The target was an AraC-family transcriptional regulator from Yersinia.

Target sequence: MAAELALSERTFLRHFCAATGQTPKIWLQHERMHKAKALLERDQINIAGIAEYCGFQTIEGFRNAFRQIVGITPAVYRRQFKYN

Starting nanobody, numbered sequentially along the chain: QVQLVESGGGLVQAGGSLRLSCAASGNYSDFHIMGWYRQTPGSQRELVATILSFGGSGAGNTNYVDSVKGRFTISGDNAKNTVYLQMSSLKPEDTAVYYCNLVFRDYSTGLFYSYWGQGTQVTVSS

Backbone model:
Amino acid sequence: MAAELALSERTFLRHFCAATGQTPKIWLQHERMHKAKALLERDQINIAGIAEYCGFQTIEGFRNAFRQIVGITPAVYRRQFKYN
Amino acid sequence: QVQLVESGGGLVQAGGSLRLSCAASGNYSDFHIMGWYRQTPGSQRELVATILSFGGSGAGNTNYVDSVKGRFTISGDNAKNTVYLQMSSLKPEDTAVYYCNLVFRDYSTGLFYSYWGQGTQVTVSS
């Protein structure tokens, strides 16, 4: 009975807000940071390009959002991934 | 496929403590919601506590139903893919089957998934 259940995006967002007490905007920010983390791990795209691809208008805006959500800067994250 | 295995339930006296564990296995994203819900017979599952994980070592955002605030603490150990519910100052009203839940987006398909464990019984005697 623990079977998976695929959810529509609308159903998921309703669940996200109810379960976490947060807004859909917060979900979107986490989605952007997930995308950013994946790109940083690939070591093919510079940080400015990643910021633009993820929808940020400035590198500084990207760095600040990434630090707030991930806890370290994009540059530090990329370096730690390479070592690990 | 994701599997969730709850443990730590049992019988405890009112005022006592229990620690529930939920171990997740399988393939799921590092950005996910894990949490605990509880259910008594004839009722809908009630949210108890959730933790929003983003992966890595950082603490996730937590949320609690009002009736457990200050008594229950949810925490995660991403290295072990495990979420805990520390329950203190337990009351007979906390008696229920406790279910672990994991919700995430599978980025390979773009679909959103919700998985449930089989549940663990918590019984608080007066």

All structures and outcomes here were computed rather than measured, and each change in binding reflects how a structure prediction model rated that variant's interface.

The first trial, Ser114Thr in the binder's CDR3, was predicted to be neutral. Serine had formed a backbone-to-backbone hydrogen bond with target Leu5, whereas threonine, with its extra methyl group, simply rested against that residue. The exchange brought no net gain, and the starting design remained the baseline.

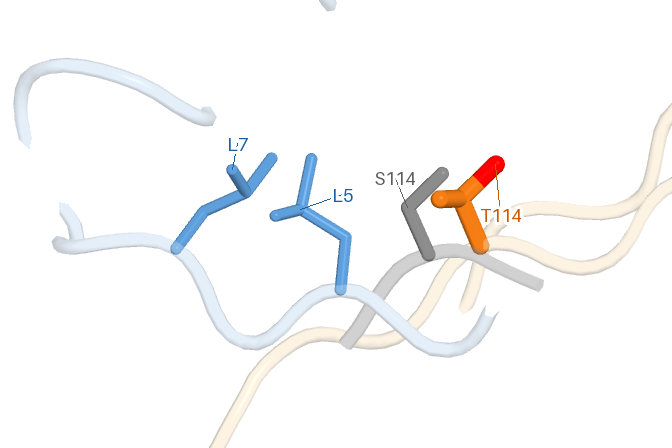
Ser114Thr beside target Leu5 and Leu7, with the old side chain in gray, the new one in orange and target residues in blue. These views use one predicted model apiece and draw its polar contacts as dashes; the text goes by what most predictions agree on, which may be fewer bonds.

Tyr113Leu, one position earlier, ranked higher and became the baseline. Leucine lay against target Glu4 and Ala6, just as tyrosine had, but new contacts appeared around it. Binder Leu4 reached target Ala2, binder Ser114 met target Leu7, and binder Trp116 formed a backbone hydrogen bond with target Ala3. The smaller side chain may have let the target's N-terminal loop settle more closely along the nanobody.

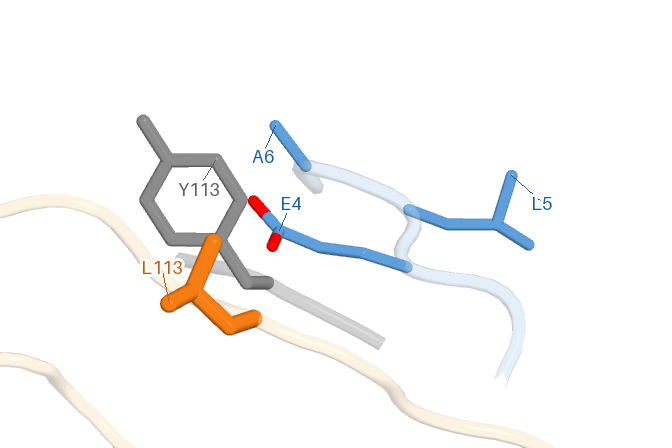
Tyr113Leu with target Glu4, Leu5 and Ala6.

The third trial combined Phe31Leu, Ser53Leu, Phe54Asp and the reversion Leu113Tyr, and it ranked far lower. In the baseline, Phe31 of CDR1 sat among target Phe16, Trp27 and His30, Phe54 of CDR2 touched target Ile69, and Ser53 had no consistent partner. The variant could not be placed reliably on the target, so its contacts could not be read. A charged aspartate is a poor chemical match for isoleucine, but no single mutation could be blamed, and the set was discarded.

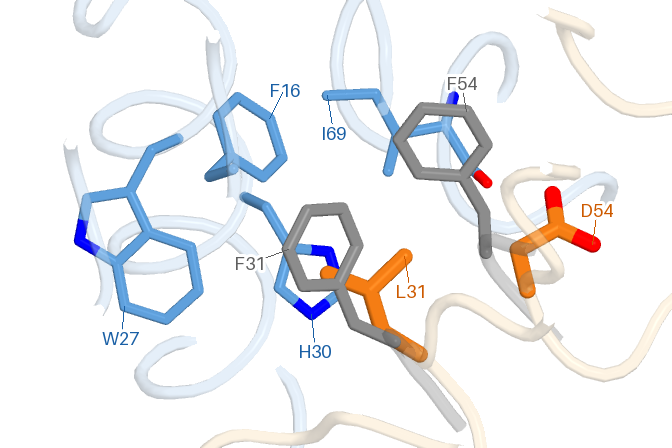
Phe31Leu and Phe54Asp, laid onto the earlier design's pose, with target Phe16, Trp27, His30 and Ile69.

Val103Ile in CDR3 left the ranking essentially unchanged. Both side chains nestled against target Phe12 and His15. Framework Tyr37 and CDR3 Asn101 gained hydrogen bonds to that histidine, while binder Leu52 lost touch with target Phe16 and Thr20. The gains and losses may have canceled, and valine stayed.

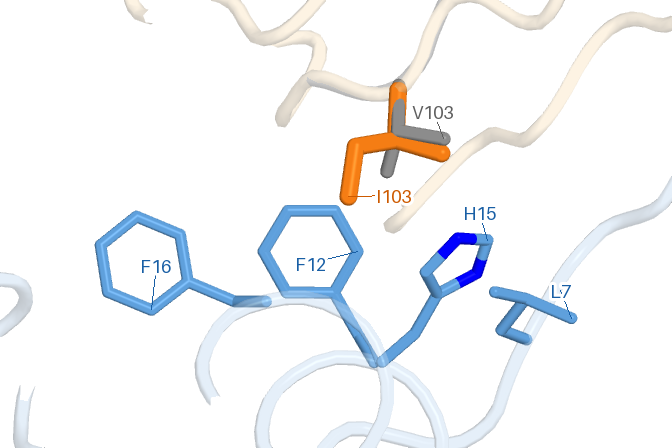
Val103Ile with target Leu7, Phe12, His15 and Phe16.

Tyr107Arg, also in CDR3, was predicted to be deleterious and was not kept. Tyrosine had hydrogen-bonded to target Glu31 while lying against both that residue and target His34. Arginine made a salt bridge to Glu31 and still touched His34, which might sound like a good trade. However, binder Arg105 already paired with the same glutamate, so another flexible positive side chain probably offered less than a rigid ring that supplied both surface contact and a hydrogen bond.

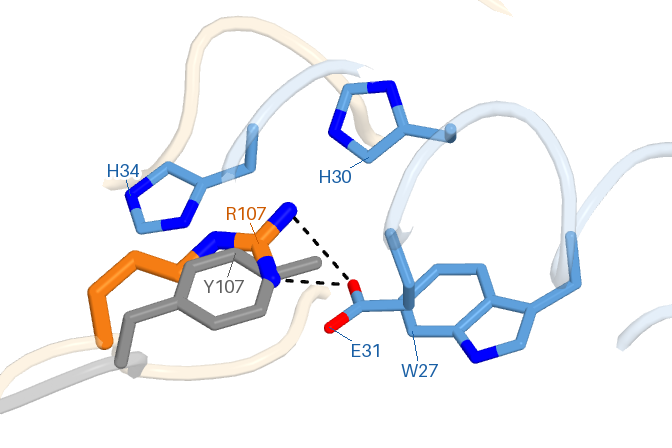
Tyr107Arg with target Trp27, His30, Glu31 and His34.

Phe31Leu, now tried alone, ranked higher and was carried forward. Leucine gave up target Phe16, kept Trp27 and His30, and extended its contacts along the helix to Glu31 and His34. Binder Ile33 gained target Phe12 and binder Leu52 gained target His30, although a few contacts elsewhere lapsed. A branched aliphatic side chain apparently fitted this helical face better than a flat ring. The result also showed that Phe31Leu by itself did not account for the third trial.

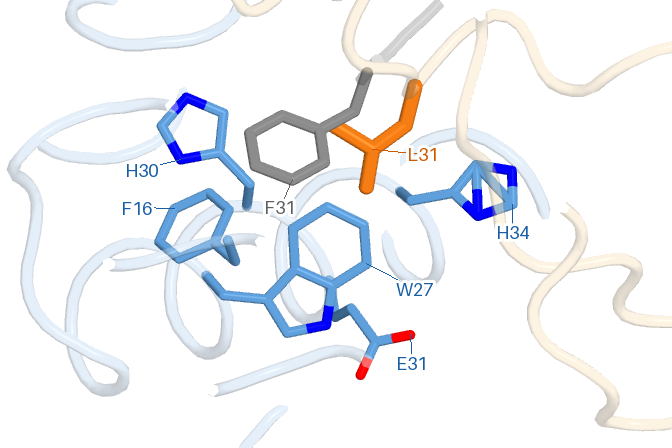
Phe31Leu with target Phe16, Trp27, His30, Glu31 and His34.

Val103Ile was tried again on this baseline and once more came out neutral. Valine here touched only target Phe12, while the longer isoleucine also reached target His15, and binder Tyr37 gained a hydrogen bond to the histidine. These added contacts did not improve the prediction, so the baseline stood.

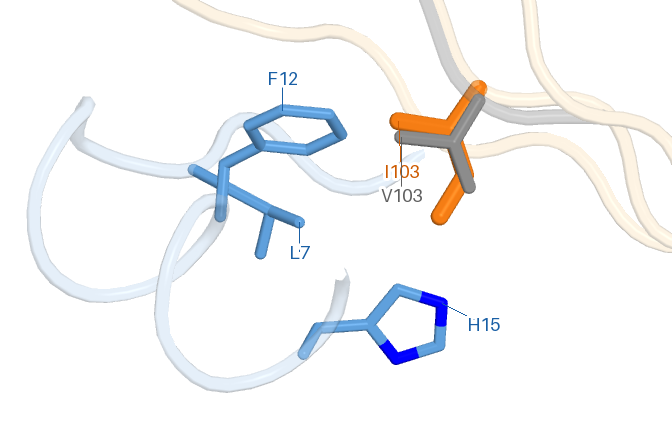
Val103Ile with target Leu7, Phe12 and His15.

Tyr115Ala, at the end of CDR3, was predicted to make no real difference. Tyrosine had covered target Ala3 and Glu4 and hydrogen-bonded to the glutamate. Alanine only grazed them, while binder Ser114 picked up target Leu7. That so large a side chain could be removed suggested it contributed little, though the mutation was not adopted.

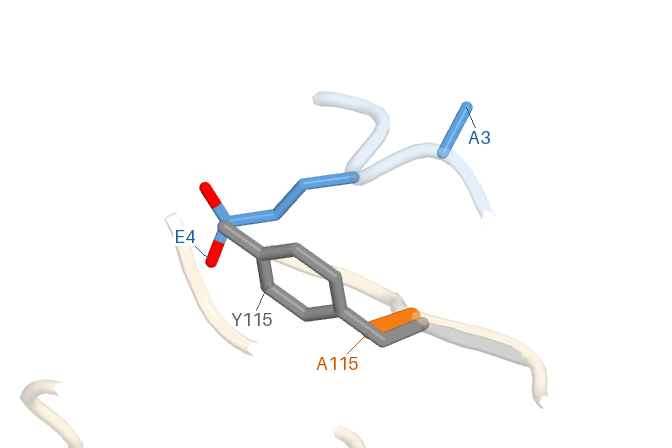
Tyr115Ala with target Ala3 and Glu4.

With Ser114Tyr, the design ranked about level with the baseline. The backbone hydrogen bond to target Leu5 survived, the ring reached target Leu7 and Phe12, and binder Leu111 met target Ala6. The contacts did not explain why the extra hydrophobic surface earned nothing. Serine was retained.

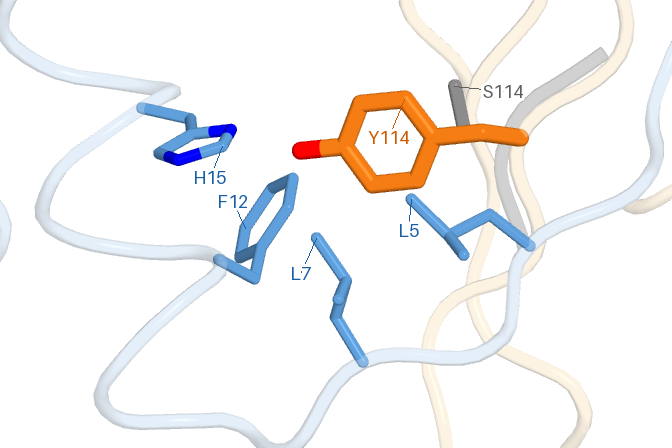
Ser114Tyr with target Leu5, Leu7, Phe12 and His15.

Arg105Asn in CDR3 ranked lower and was rejected. Arginine's salt bridge with target Glu31 gave way to a hydrogen bond from the shorter, uncharged asparagine. Since the partner was the same, the loss probably lay in charge and reach. Together with Tyr107Arg, this suggested that the glutamate was best served by arginine at binder position 105 and tyrosine at 107.

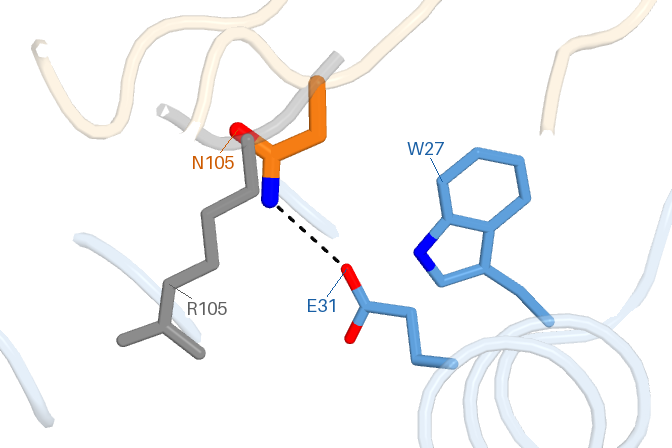
Arg105Asn with target Trp27 and Glu31.

The next trial paired Ser57Gly and Gly58Pro in CDR2 with Leu113Tyr and Ser114Glu in CDR3, a combination predicted to be deleterious. The CDR2 positions had previously made no lasting contact, but now Pro58 lay against target Val70 and Gly71, with Gly57 brushing Ile69 and Val70. In CDR3, Tyr113 kept target Ala6 but lost Glu4, and Glu114 lacked the backbone bond to target Leu5, only skimming the loop. Looser contact there, perhaps with repulsion from target Glu4, may have outweighed the CDR2 gains. The effects could not be separated, and none of the mutations was kept.

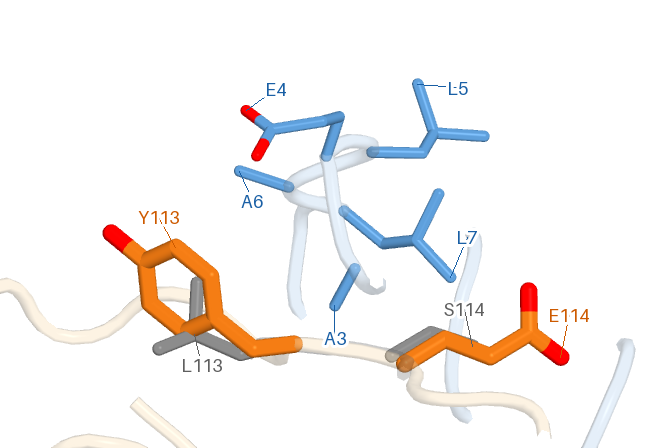
Leu113Tyr and Ser114Glu with target Ala3, Glu4, Leu5, Ala6 and Leu7.

Leu31Val ranked below the baseline. The shorter valine held target Trp27 and His34 but no longer reached His30 or Glu31. Despite some gains elsewhere, binder Asp30 lost its salt bridge with target Lys37, and binder Leu52 and Phe54 lost target His30 and Met33, respectively. Position 31 thus seemed sensitive to size and shape, with leucine fitting better than either the bulkier phenylalanine or the smaller valine. Leucine stayed.

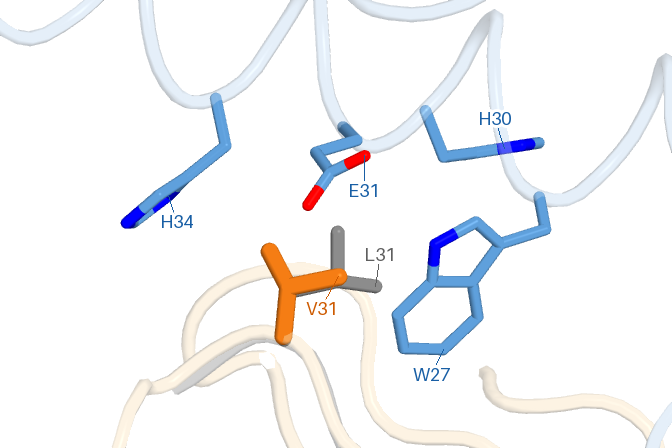
Leu31Val with target Trp27, His30, Glu31 and His34.

Ser114Gln was predicted to be neutral and left the baseline in place. Glutamine preserved the backbone bond to target Leu5 and added contact with target Leu7, while binder Leu31 slipped away from target Glu31. Serine, threonine, tyrosine and glutamine had now all fared similarly, suggesting that the side chain at 114 mattered little among these uncharged options.

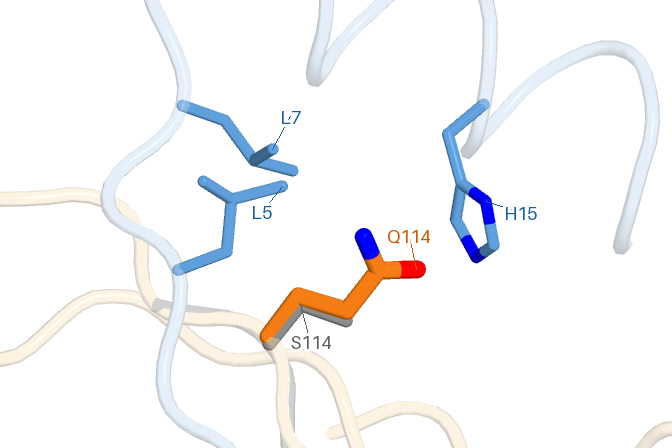
Ser114Gln with target Leu5, Leu7 and His15.

Val103His neither raised nor lowered the ranking appreciably. Histidine touched target Phe12 and His15 and hydrogen-bonded to the Phe12 backbone, but binder Ile33 lost Phe12 and binder Phe112 lost target Trp27. The site evidently tolerated a polar ring as well as an aliphatic side chain, and valine was again retained.

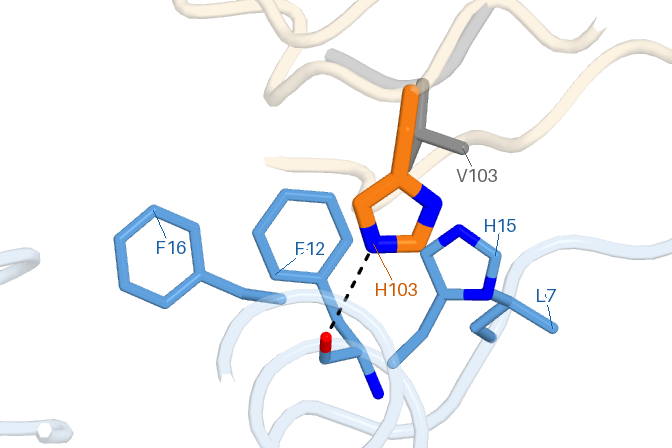
Val103His with target Leu7, Phe12, His15 and Phe16.

Leu31Gln, Leu52Gly, Phe54Met and Phe112Leu together were predicted to be strongly deleterious. In the baseline, Leu31 and Leu52 shared target Trp27 and His30, and Phe54 spanned target Met33, His34, Lys37, Ile69 and Val70. Phe112 contacted target Leu7, Glu9, Phe12 and Trp27, with a backbone hydrogen bond to Leu7. No trustworthy arrangement of the complex emerged for the variant, which was dropped. Shrinking or altering hydrophobic side chains in every CDR at once probably removed too much of the interface's core, though their individual costs remained unknown.

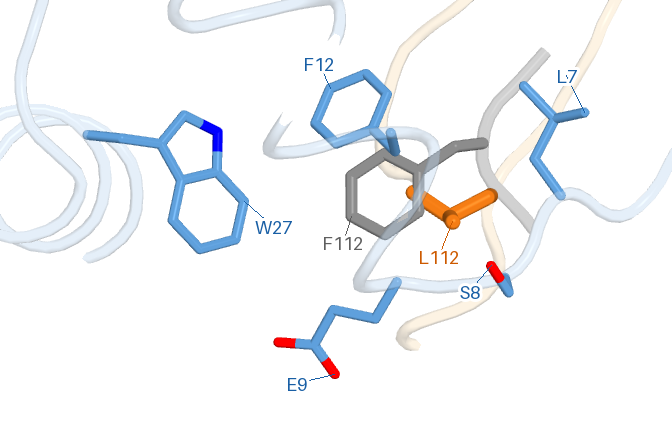
Phe112Leu with target Leu7, Ser8, Glu9, Phe12 and Trp27.

The combination of Ile33Val, Thr50Ser, Phe104Tyr and Tyr115Thr was predicted to be beneficial and became the baseline. Val33 in CDR1 kept target Phe16 and Thr20 but released Phe12, and Ser50 in CDR2 preserved threonine's hydrogen bond to the backbone of target Ala19. Phe104 had lacked a regular partner, whereas Tyr104 lay against target Glu4 and hydrogen-bonded to it, a role that position 115 gave up on becoming threonine. Binder Val2 also reached Glu4, and binder Tyr37 and Asn101 bonded to target His15. The new tyrosine hydroxyl was a plausible contributor, but no variant isolated it.

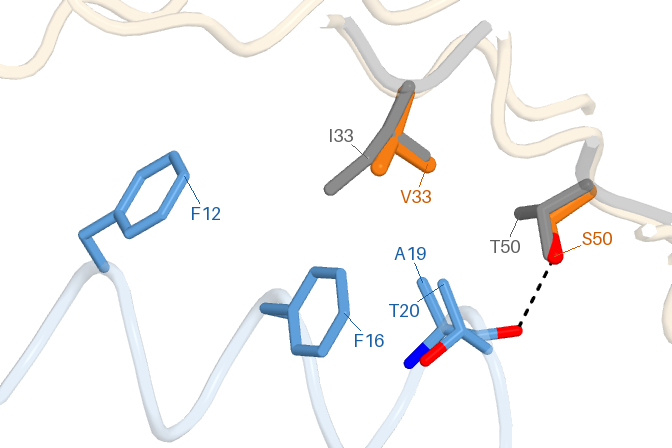
Ile33Val and Thr50Ser with target Phe12, Phe16, Ala19 and Thr20.

Ser50Thr, Leu52Ile, Tyr107Pro and Thr115Tyr, made together, ranked far lower. The nanobody shifted on the target: Thr50 bonded to target Thr20 and Gln22 instead of Ala19, and Ile52 left target Phe16 to lie against Gln22, Trp27 and His30. Pro107 lost tyrosine's hold on target Glu31 and His34, Tyr115 found no stable partner, and the salt bridge from binder Asp30 to target Lys37 disappeared. Earlier baselines had carried both Thr50 and Tyr115, so suspicion fell more on Ile52 and Pro107, without singling out either. The baseline was unchanged.

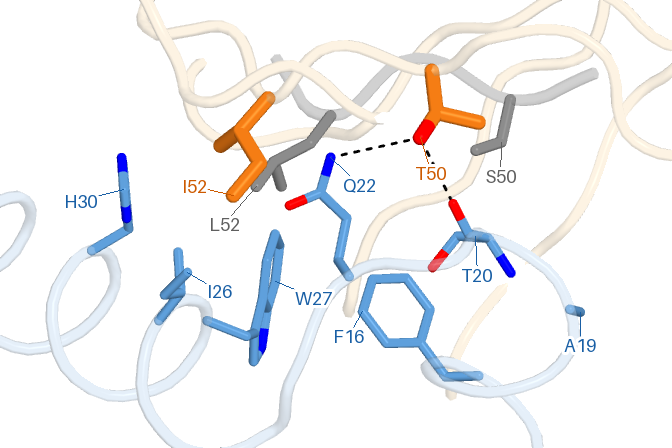
Leu52Ile and Ser50Thr with target Phe16, Ala19, Thr20, Gln22, Ile26, Trp27 and His30.

Tyr104Pro also ranked far lower and was discarded. Proline made no sustained contact with the target, so the hydrogen bond and packing with target Glu4 were gone. Binder Val2 lost Glu4 too, and binder Tyr37 lost target His15. Because phenylalanine had been tolerated here without touching the target, the missing contacts were probably only part of the cause. Proline restricts the backbone and lacks an amide hydrogen, so it may have distorted CDR3.

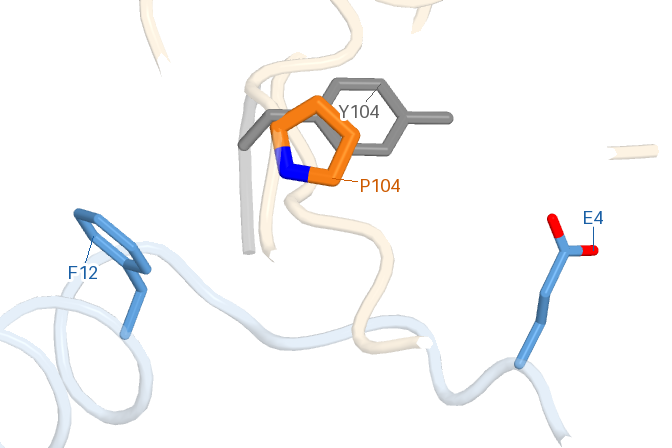
Tyr104Pro with target Glu4 and Phe12.

The best design overall carried Phe31Leu, Ile33Val, Thr50Ser, Phe104Tyr, Tyr113Leu and Tyr115Thr. It ranked far higher than the starting nanobody, and its interface was predicted with confidence.

Final sequence: QVQLVESGGGLVQAGGSLRLSCAASGNYSDLHVMGWYRQTPGSQRELVASILSFGGSGAGNTNYVDSVKGRFTISGDNAKNTVYLQMSSLKPEDTAVYYCNLVYRDYSTGLFLSTWGQGTQVTVSS

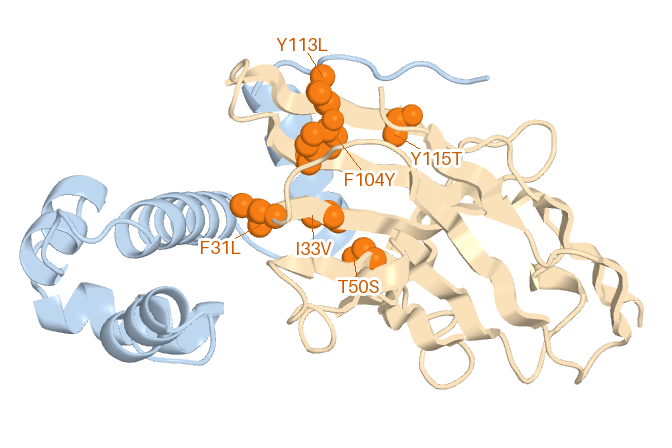
The whole final complex, with the target in pale blue, the binder in pale orange and side chains that differ from the start as orange spheres.

For this target, the predictions favored well-fitted hydrophobic side chains against the helices. Leucine was the best residue tried at binder position 31, facing target Trp27, His30, Glu31 and His34. Binder Val33, Leu52, Phe54 and Phe112 covered the surrounding surface, including target Phe12, Phe16 and Ile69, although these positions were only ever changed in groups. Among polar contacts, the predictions favored Arg105 and Tyr107 on target Glu31. The best design also kept binder Asp30 paired with target Lys37 and a small hydroxyl side chain at 50 bonded to the backbone of target Ala19.

Along the target's N-terminal loop, the favored arrangement had leucine at binder position 113, tyrosine at 104 meeting target Glu4, and backbone pairing from binder residues 112 and 114. Positions 103, 114 and 115 accepted varied side chains, and adding contacts there brought no predicted gain. The predictions argued against shortening Leu31 to valine, removing the charge at 105, swapping Tyr107 for arginine, placing proline at 104, or replacing several of the central hydrophobic residues at once.